Side-chain changes in a minibinder against a SnoaL-like protein

The target was a SnoaL-like domain-containing protein from Actinomycetes. Its site combined helices, strands and loops, with many nonpolar side chains and several acidic ones. A 67-residue minibinder met it mainly through helix 1, helix 4 and a short C-terminal tail. All structures and effects on binding described here were computational predictions, not measurements.

Target sequence: MNAPTDRADLIELLSRYADIADLKEFTELPGLVFTDPLTLDFESVADIPPMTTPLDDYLEIIRASFAPFTATHHAITGHVIGIDGDRATIHAHVRAEHWLSEEFTGGGPNRWLVVGFYDNEAVRTADGWRLDRVKLTATYQENAHLSGAALAAGQAR

Starting binder: SLEEFKAFLGMYFPERRQQDRAYRALAEVEESGDFTEDSIKEALKEKGIDAEEARIVVQLLFRFPAI

Predicted starting complex, target first:
């Protein structure tokens, strides 16, 4: 194994993570990006404890959560990577934008913005690097109420 | 949808019995047409789900980040 090759692969891993969401690709990319199961640490943004979750359950949730967005864009930059054998840490900055379809906003503001950091962990598998832990720390959000608006609206009426 | 409810509950509850009880509460609230944070918490409480667990279910349903 070669540390410069590993760093390039780990940077690409987060690019593929962004592609799952931004291309709404929930069939091929997830198996190239995540372990099964994986640990999700969204305590900062949702006030819930870290959870170890089967990949299929996570994919169903993100597929459903992204359906009402007409577009999303995840800008991930500033990678700081630590590699220790078959484990790695990936710290990066994120600016994630989500535009909700008009049917859910009624003409009001439709862009949900999240600014923050990923502090993810990865493991080397026989088929390459995979994320086994995702942690998002949100430092700033605009229109955060839009994150669940489609689910609530669809379930309520 | 019902499948969305099962996925959210599978993320959080380790035991099938708890999942089934929580699922029934969510399904009843959805059928009632009053799908709100308060109605969900009350329905979960009626099914024996404690307050902290009910809070987390509500956070998953309404605040889980699509990131």
């Amino acid at each position: 194994m070669n540390a410069p090759t590993d760093r390039a692969d780990l940077i690409e891993l987060l690019s593929r993570y962004a592609d799952i969401a931004d291309l709404k690709e929930f069939t091929e990319l997830p198996g190239l990006v995540f372990t099964d199961p994986l640990t999700l640490d969204f305590e900062s943004v949702a006030d819930i404890p870290p959870m170890t979750t089967p990949l299929d359950d996570y994919l169903e949730i993100i597929r459903a959560s992204f359906a009402p967005f007409t577009a999303t864009h995840h800008a991930i930059t500033g990678h700081v990577i630590g590699i220790d054998g078959d484990r790695a840490t990936i710290h990066a900055h994120v600016r994630a934008e989500h535009w909700l379809s008009e049917e859910f906003t009624g003409g009001g503001p439709n862009r949900w913005l999240v600014v923050g950091f990923y502090d993810n962990e990865a493991v080397r598998t026989a088929d390459g690097w995979r994320l086994d832990r995702v942690k998002l720390t949100a430092t700033y959000q605009e229109n955060a109420h839009l994150s669940g608006a489609a689910l609530a609206a669809g379930q309520a009426r | 949808s019902l499948e969305e409810f099962k996925a959210f509950l599978g993320m959080y509850f380790p035991e099938r019995r708890q999942q089934d009880r929580a699922y029934r509460a969510l399904a009843e609230v959805e059928e009632s047409g009053d799908f709100t944070e308060d109605s969900i918490k009350e329905a979960l409480k009626e099914k024996g789900i404690d307050a902290e667990e009910a809070r987390i279910v509500v956070q998953l349903l309404f605040r889980f980040p699509a990131i």

Substitutions always refer to the binder, and each variant was made from, and compared with, the best design so far.

1. I67L changed the binder's C-terminal residue, which lay against target F42, Y118 and L136 and made a backbone hydrogen bond to target H74. The variant ranked about the same, and I67 stayed. Leucine kept everything but the Y118 contact, suggesting some latitude in side-chain shape here.

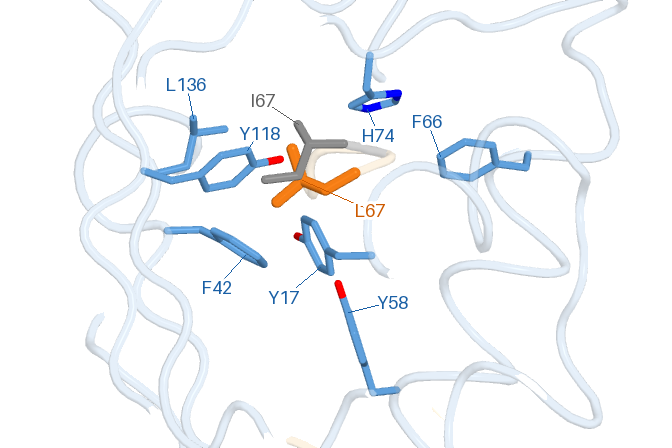
I67L with target F42, H74, Y118 and L136, showing the old side chain in gray, the new one in orange and target residues in blue. Throughout, dashed lines are the polar contacts of just the one model drawn; the description keeps to bonds found in a majority of the models.

2. L61A and A66K came together. Binder L61, in helix 4, touched target L151, while A66, in the tail, met target S65, F66 and F69 and hydrogen-bonded through its backbone to target H98. The pair was predicted to diminish binding and was dropped. The binder could not be placed reliably, so lost nonpolar contact and a lysine crowded among aromatic rings were both only possible explanations.

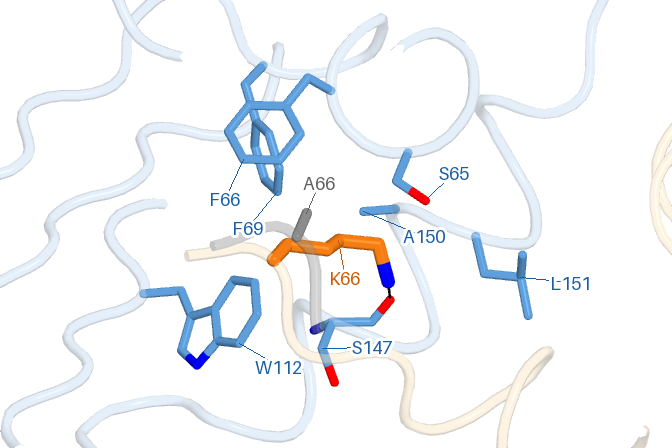
A66K with target S65, F66 and F69.

3. Y12F removed the hydroxyl from a helix 1 tyrosine resting on target M51. The ranking hardly moved, and tyrosine was retained. Phenylalanine made the same contact, so the hydroxyl probably contributed little.

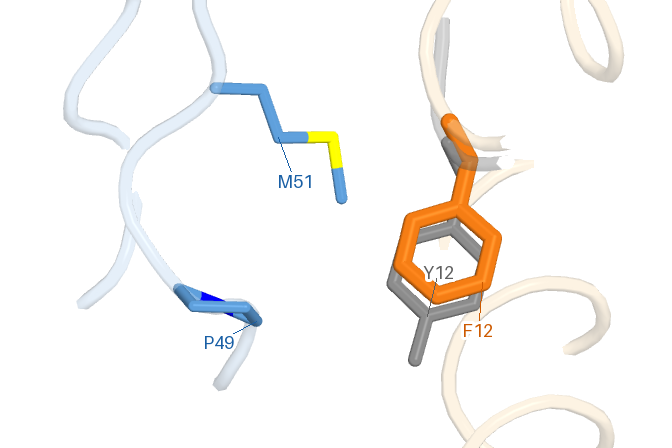
Y12F beside target P49 and M51.

4. I67F put an aromatic ring in place of the isoleucine that met target F42, H74, Y118 and L136. No real change in binding was predicted, and I67 remained. The ring kept target L136 and reached V114 but gave up the other contacts, apparently an even trade.

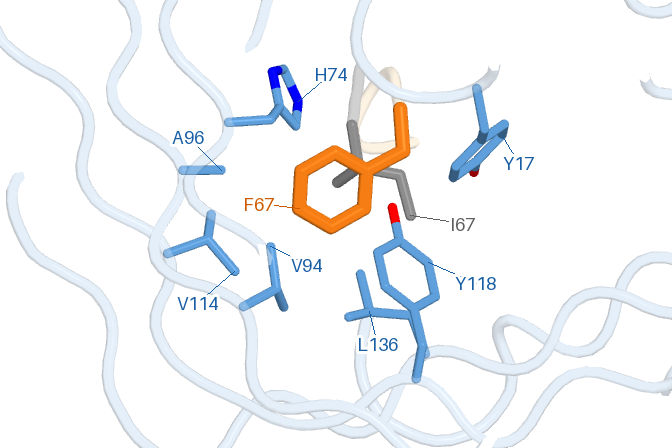
I67F among target H74, V114, Y118 and L136.

5. Q59N shortened a helix 4 amide that hydrogen-bonded to the backbone of target A46 and leaned on target I48. The result was a large predicted gain, and this became the best design so far. Asparagine bonded to the backbones of both target A46 and D47. Binder L60 and F64 now reached target I48, and binder R63 met target A46, although the tail lost its contacts with target H98 and L136. The shorter amide probably let helix 4 settle more closely against this stretch of the target.

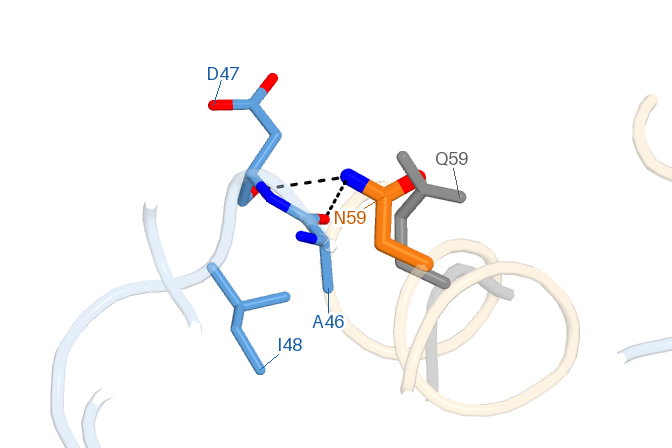
Q59N next to target A46, D47 and I48.

6. L61R was paired with A66L. Binder L61 now only grazed target G148 and L151, while A66 touched target I62 and made a backbone hydrogen bond to target Y58. The variant ranked far lower and was discarded. Its placement was too uncertain to read contacts from. Leucine may have overfilled a tight space, or arginine may have suited its surroundings poorly, but neither was tested alone.

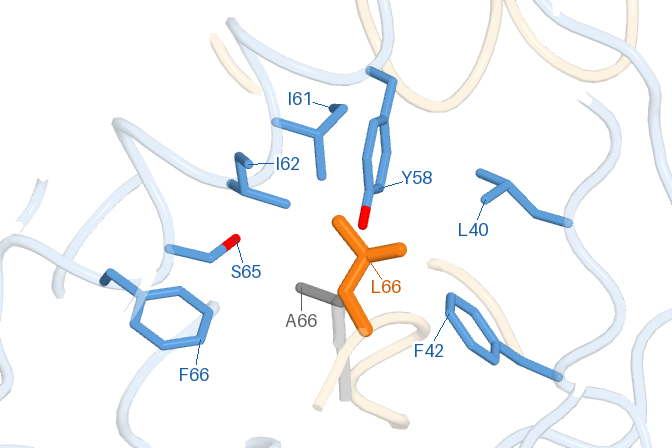
A66L with target F42, Y58, I62 and F66.

7. L60E introduced an acid into helix 4, where leucine sat against target I48 and M51. A large predicted loss followed, and L60 was kept. No dependable binding arrangement emerged, but burying a carboxylate against these nonpolar side chains would probably cost hydration with little in return.

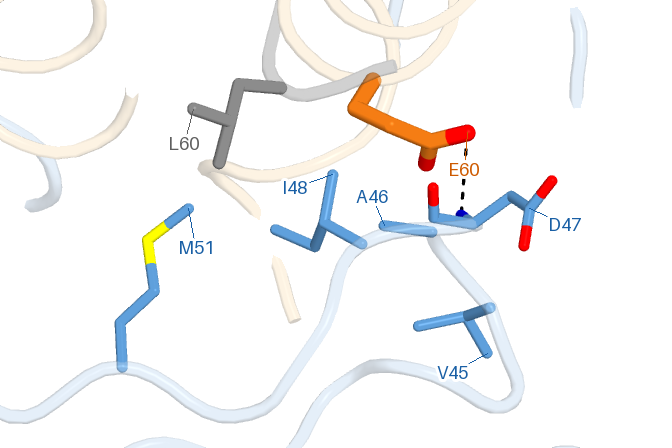
L60E near target I48 and M51.

8. F8D replaced a helix 1 ring that contacted target I61. This was predicted to diminish binding sharply and was not kept. Aspartate still touched target I61, but binder L60 lost target I48 and M51. A small, charged residue probably covered the isoleucine poorly and unsettled the neighboring nonpolar contacts.

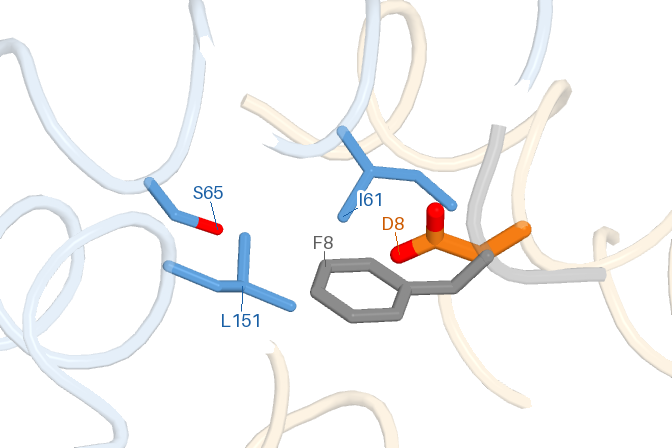
F8D with target I61, S65 and L151.

9. I67L was tried again in the N59 background, where the terminal isoleucine lay among target Y17, A21, I62 and H74. It ranked roughly level and was not adopted. Leucine kept target Y17 and A21, met F66 and made a backbone hydrogen bond to Y118. The tail seemed to have several comparable ways of fitting.

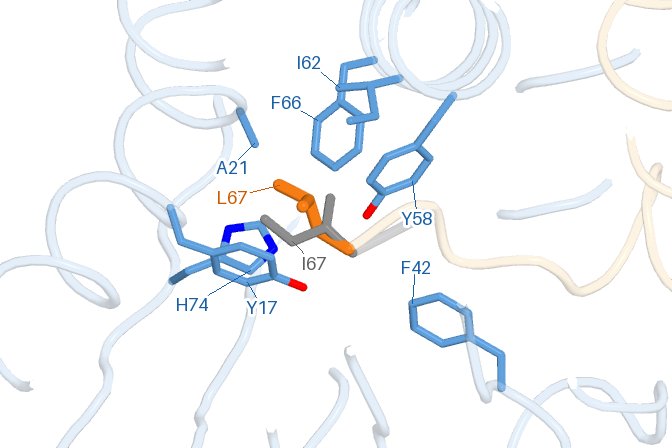
I67L among target Y17, A21, I62, F66 and H74.

10. F62W enlarged a helix 4 residue whose backbone hydrogen-bonded to target S147. The variant ranked much lower, so F62 stayed. Tryptophan only brushed target S147 and G148, and the backbone bond was gone. Binder P65 also lost target W112, and binder A66 lost target Y58 and I62. The larger ring probably fitted badly and displaced the tail.

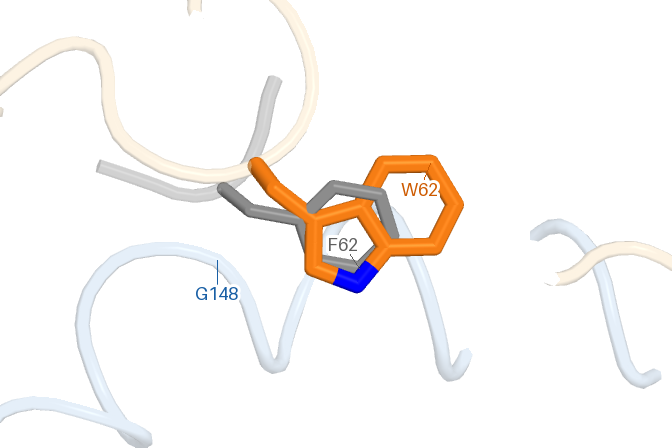
F62W beside target G148.

11. G10H added a side chain in helix 1, where glycine had made only glancing contact with target D57. It was predicted to boost binding and became the best design so far. Histidine lay against that aspartate and hydrogen-bonded to it, while binder F62 gained contact with target G148. A donor facing the carboxylate plausibly explained the gain, and replacing glycine may also have steadied the helix.

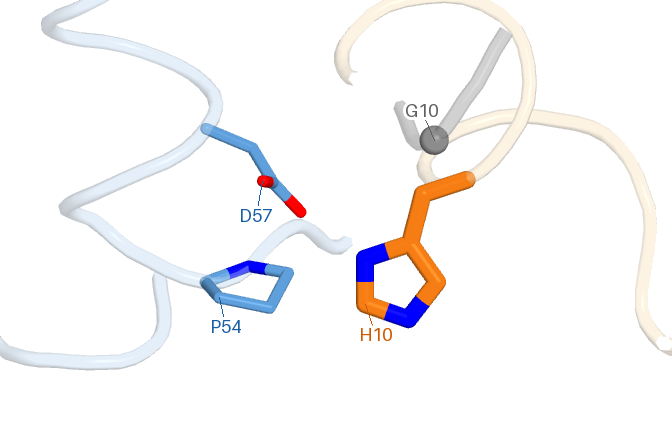
G10H with target P54 and D57.

12. F62Q exchanged the ring, now against target G148 and L151 with its backbone bonded to target S147, for a polar amide. The predicted loss was large, and phenylalanine was retained. Glutamine preserved the backbone bond but neither side-chain contact, and binder A66 again left target Y58 and I62. The phenyl ring's fit appeared to help position the tail.

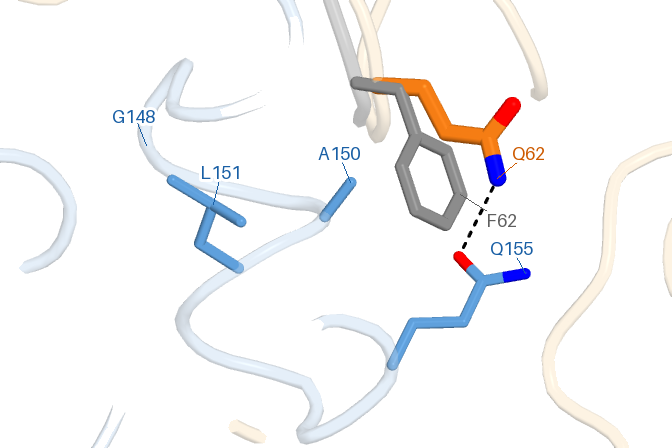
F62Q near target G148, L151 and Q155.

13. S1Y altered the binder's N-terminus, which only skimmed target E60, R63, A64 and Q155. The ranking was essentially unchanged, and serine stayed. Tyrosine reached target G154 and Q155, but these peripheral contacts apparently added little.

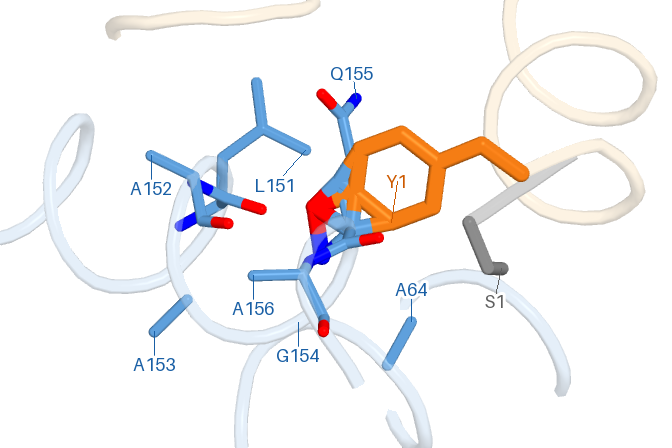
S1Y with target A64, G154 and Q155.

14. F8L and R63Y were made together, in helix 1 and helix 4. Binder F8 had touched target I61, and binder R63 target A46. The variant ranked higher, and both substitutions entered the best design so far. Each new residue kept its predecessor's partner, while binder I67 gained a backbone hydrogen bond to target H74 and lost contact with target I20. Leucine preserved the nonpolar character that aspartate had removed, and tyrosine may have covered the alanine better, but the gain could not be assigned to either.

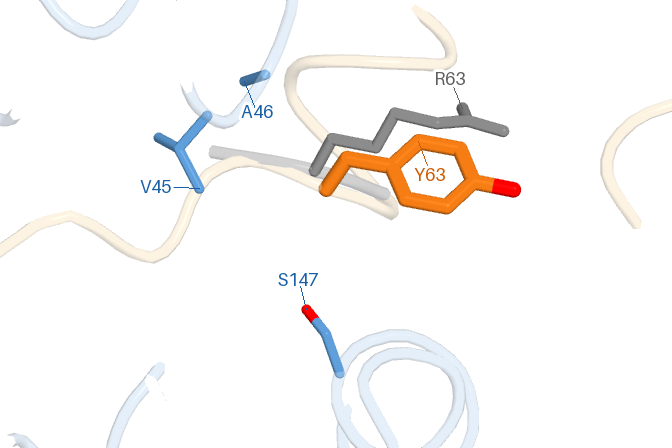
R63Y with target V45, A46 and S147.

15. I56L moved the branch point of a helix 4 side chain lying against target I48 and P49. This brought a large predicted loss, and I56 was kept. Leucine touched the same residues, although binder E4, over in helix 1, lost a hydrogen bond to target S65. The local contacts did not explain so large an effect, which may have reflected a need for isoleucine's exact shape.

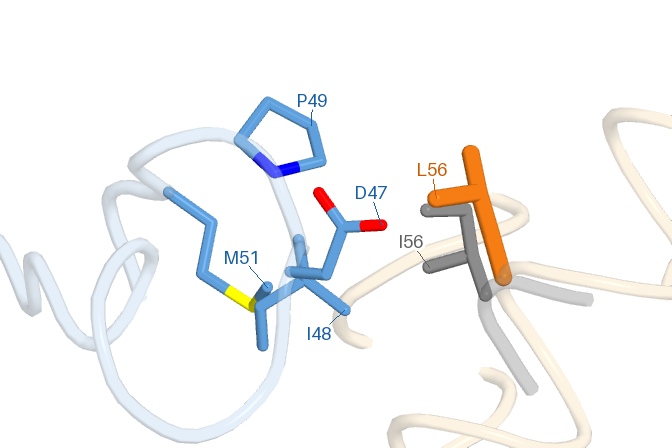
I56L against target I48 and P49.

16. M11N accompanied F62L. Binder M11, in helix 1, spanned target M51, T53 and I61, while F62 met target S147, G148 and L151. The variant ranked far lower and was set aside. Asparagine hydrogen-bonded to target T53 but lost M51 and I61, and leucine touched target S147 and L151 without the backbone bond. The binder shifted as a whole, weakening helix 1's contact with target D57, E60 and S65. Reduced nonpolar coverage at either position could have been responsible.

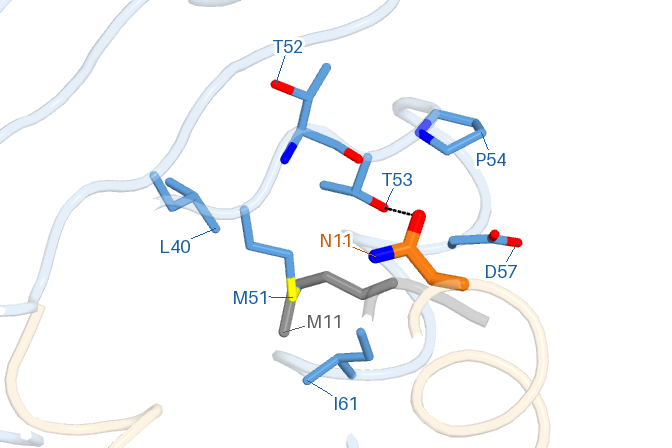
M11N with target M51, T53 and I61.

17. E4D shortened a helix 1 acid that touched target A64 and hydrogen-bonded to target S65. It was predicted to diminish binding, so E4 remained. Aspartate kept target A64 but lost the hydrogen bond and sat close to target E60. Shorter reach and repulsion between like charges probably both counted against it.

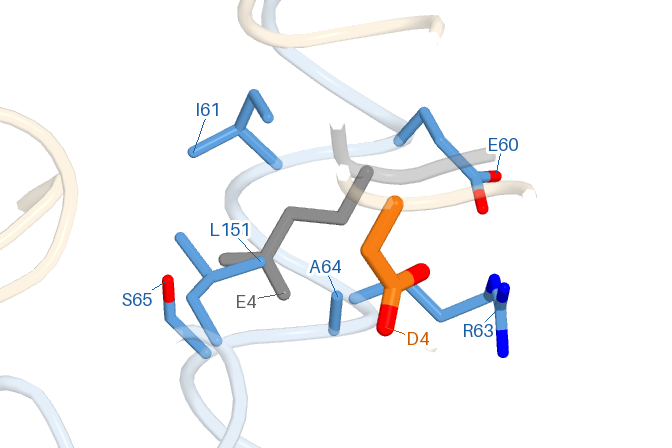
E4D near target E60, A64 and S65.

18. F5A removed a helix 1 ring that had only a faint contact with target Q155. The prediction was neutral, and F5 was left in place. Alanine made no consistent contact with the target, suggesting that this position contributed little to the interface.

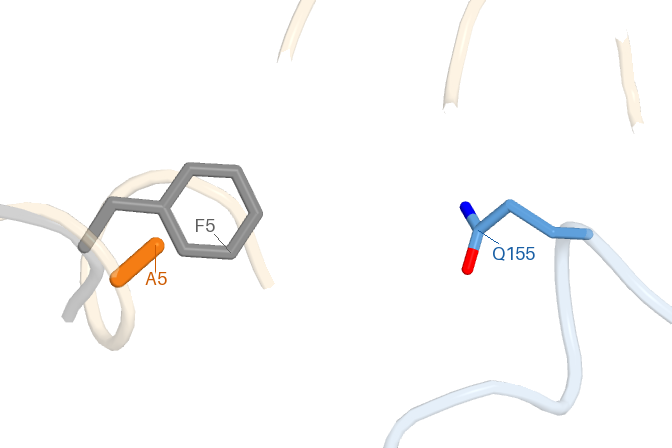
F5A beside target Q155.

19. A7L was combined with I56L. Binder A7, in helix 1, nestled against target D57, E60 and I61, and binder I56 against target I48 and P49. The pair ranked much lower and was not carried forward. Both leucines kept those partners, but the hydrogen bonds from binder E4 to target S65 and from binder H10 to target D57 disappeared. Since I56L alone had caused a large predicted loss, the effect of A7L remained unresolved.

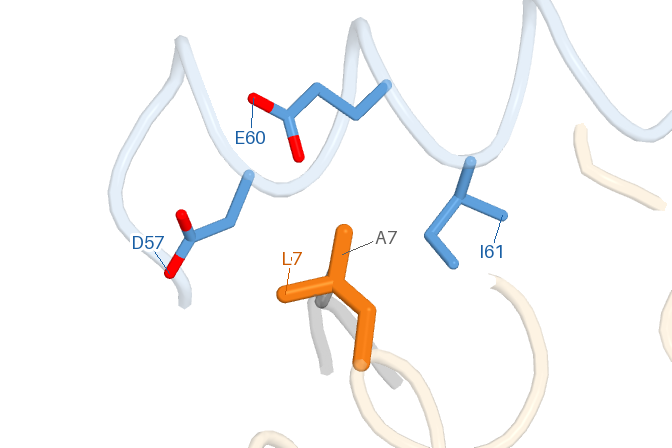
A7L with target D57, E60 and I61.

The best design overall was variant 14, carrying F8L, G10H, Q59N and R63Y. It ranked far higher than the start, and its interface was predicted with confidence.

Final binder: SLEEFKALLHMYFPERRQQDRAYRALAEVEESGDFTEDSIKEALKEKGIDAEEARIVVNLLFYFPAI

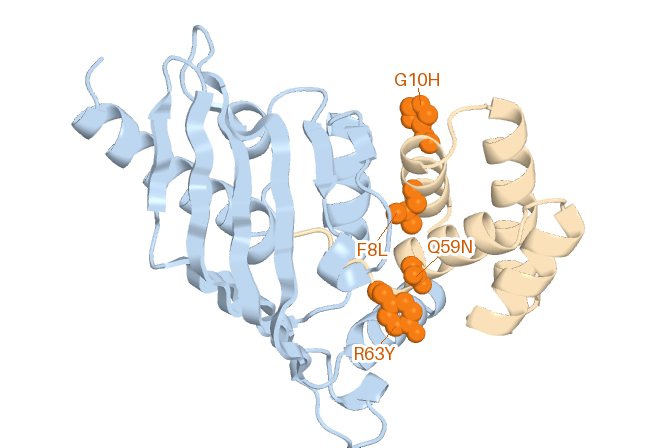
The whole final complex, with the target in pale blue, the binder in pale orange and side chains that differ from the start as orange spheres.

For this target, the predictions favored a nonpolar center flanked by well-placed polar groups. In binder helix 4, that meant a short amide at 59 bonding to the backbone of target A46 and D47, isoleucine at 56 against target I48 and P49, leucine at 60 against target I48 and M51, and phenylalanine at 62 against target G148 and L151. In helix 1, they favored histidine at 10 facing target D57, glutamate at 4 reaching target S65, and a nonpolar residue at 8 over target I61, with leucine there favored jointly with tyrosine at 63.

Binder M11, L61 and A66 were changed only in losing pairs, so keeping them was the cautious choice. Binder R55, salt-bridged to target D47, and F64 and P65, both against target F42, also carried the modelled interface but went untested. Positions 1, 5, 12 and 67 tolerated the substitutions tried. The predictions argued against acids at 8 or 60, aspartate at 4, leucine at 56, and a bulkier or polar residue at 62.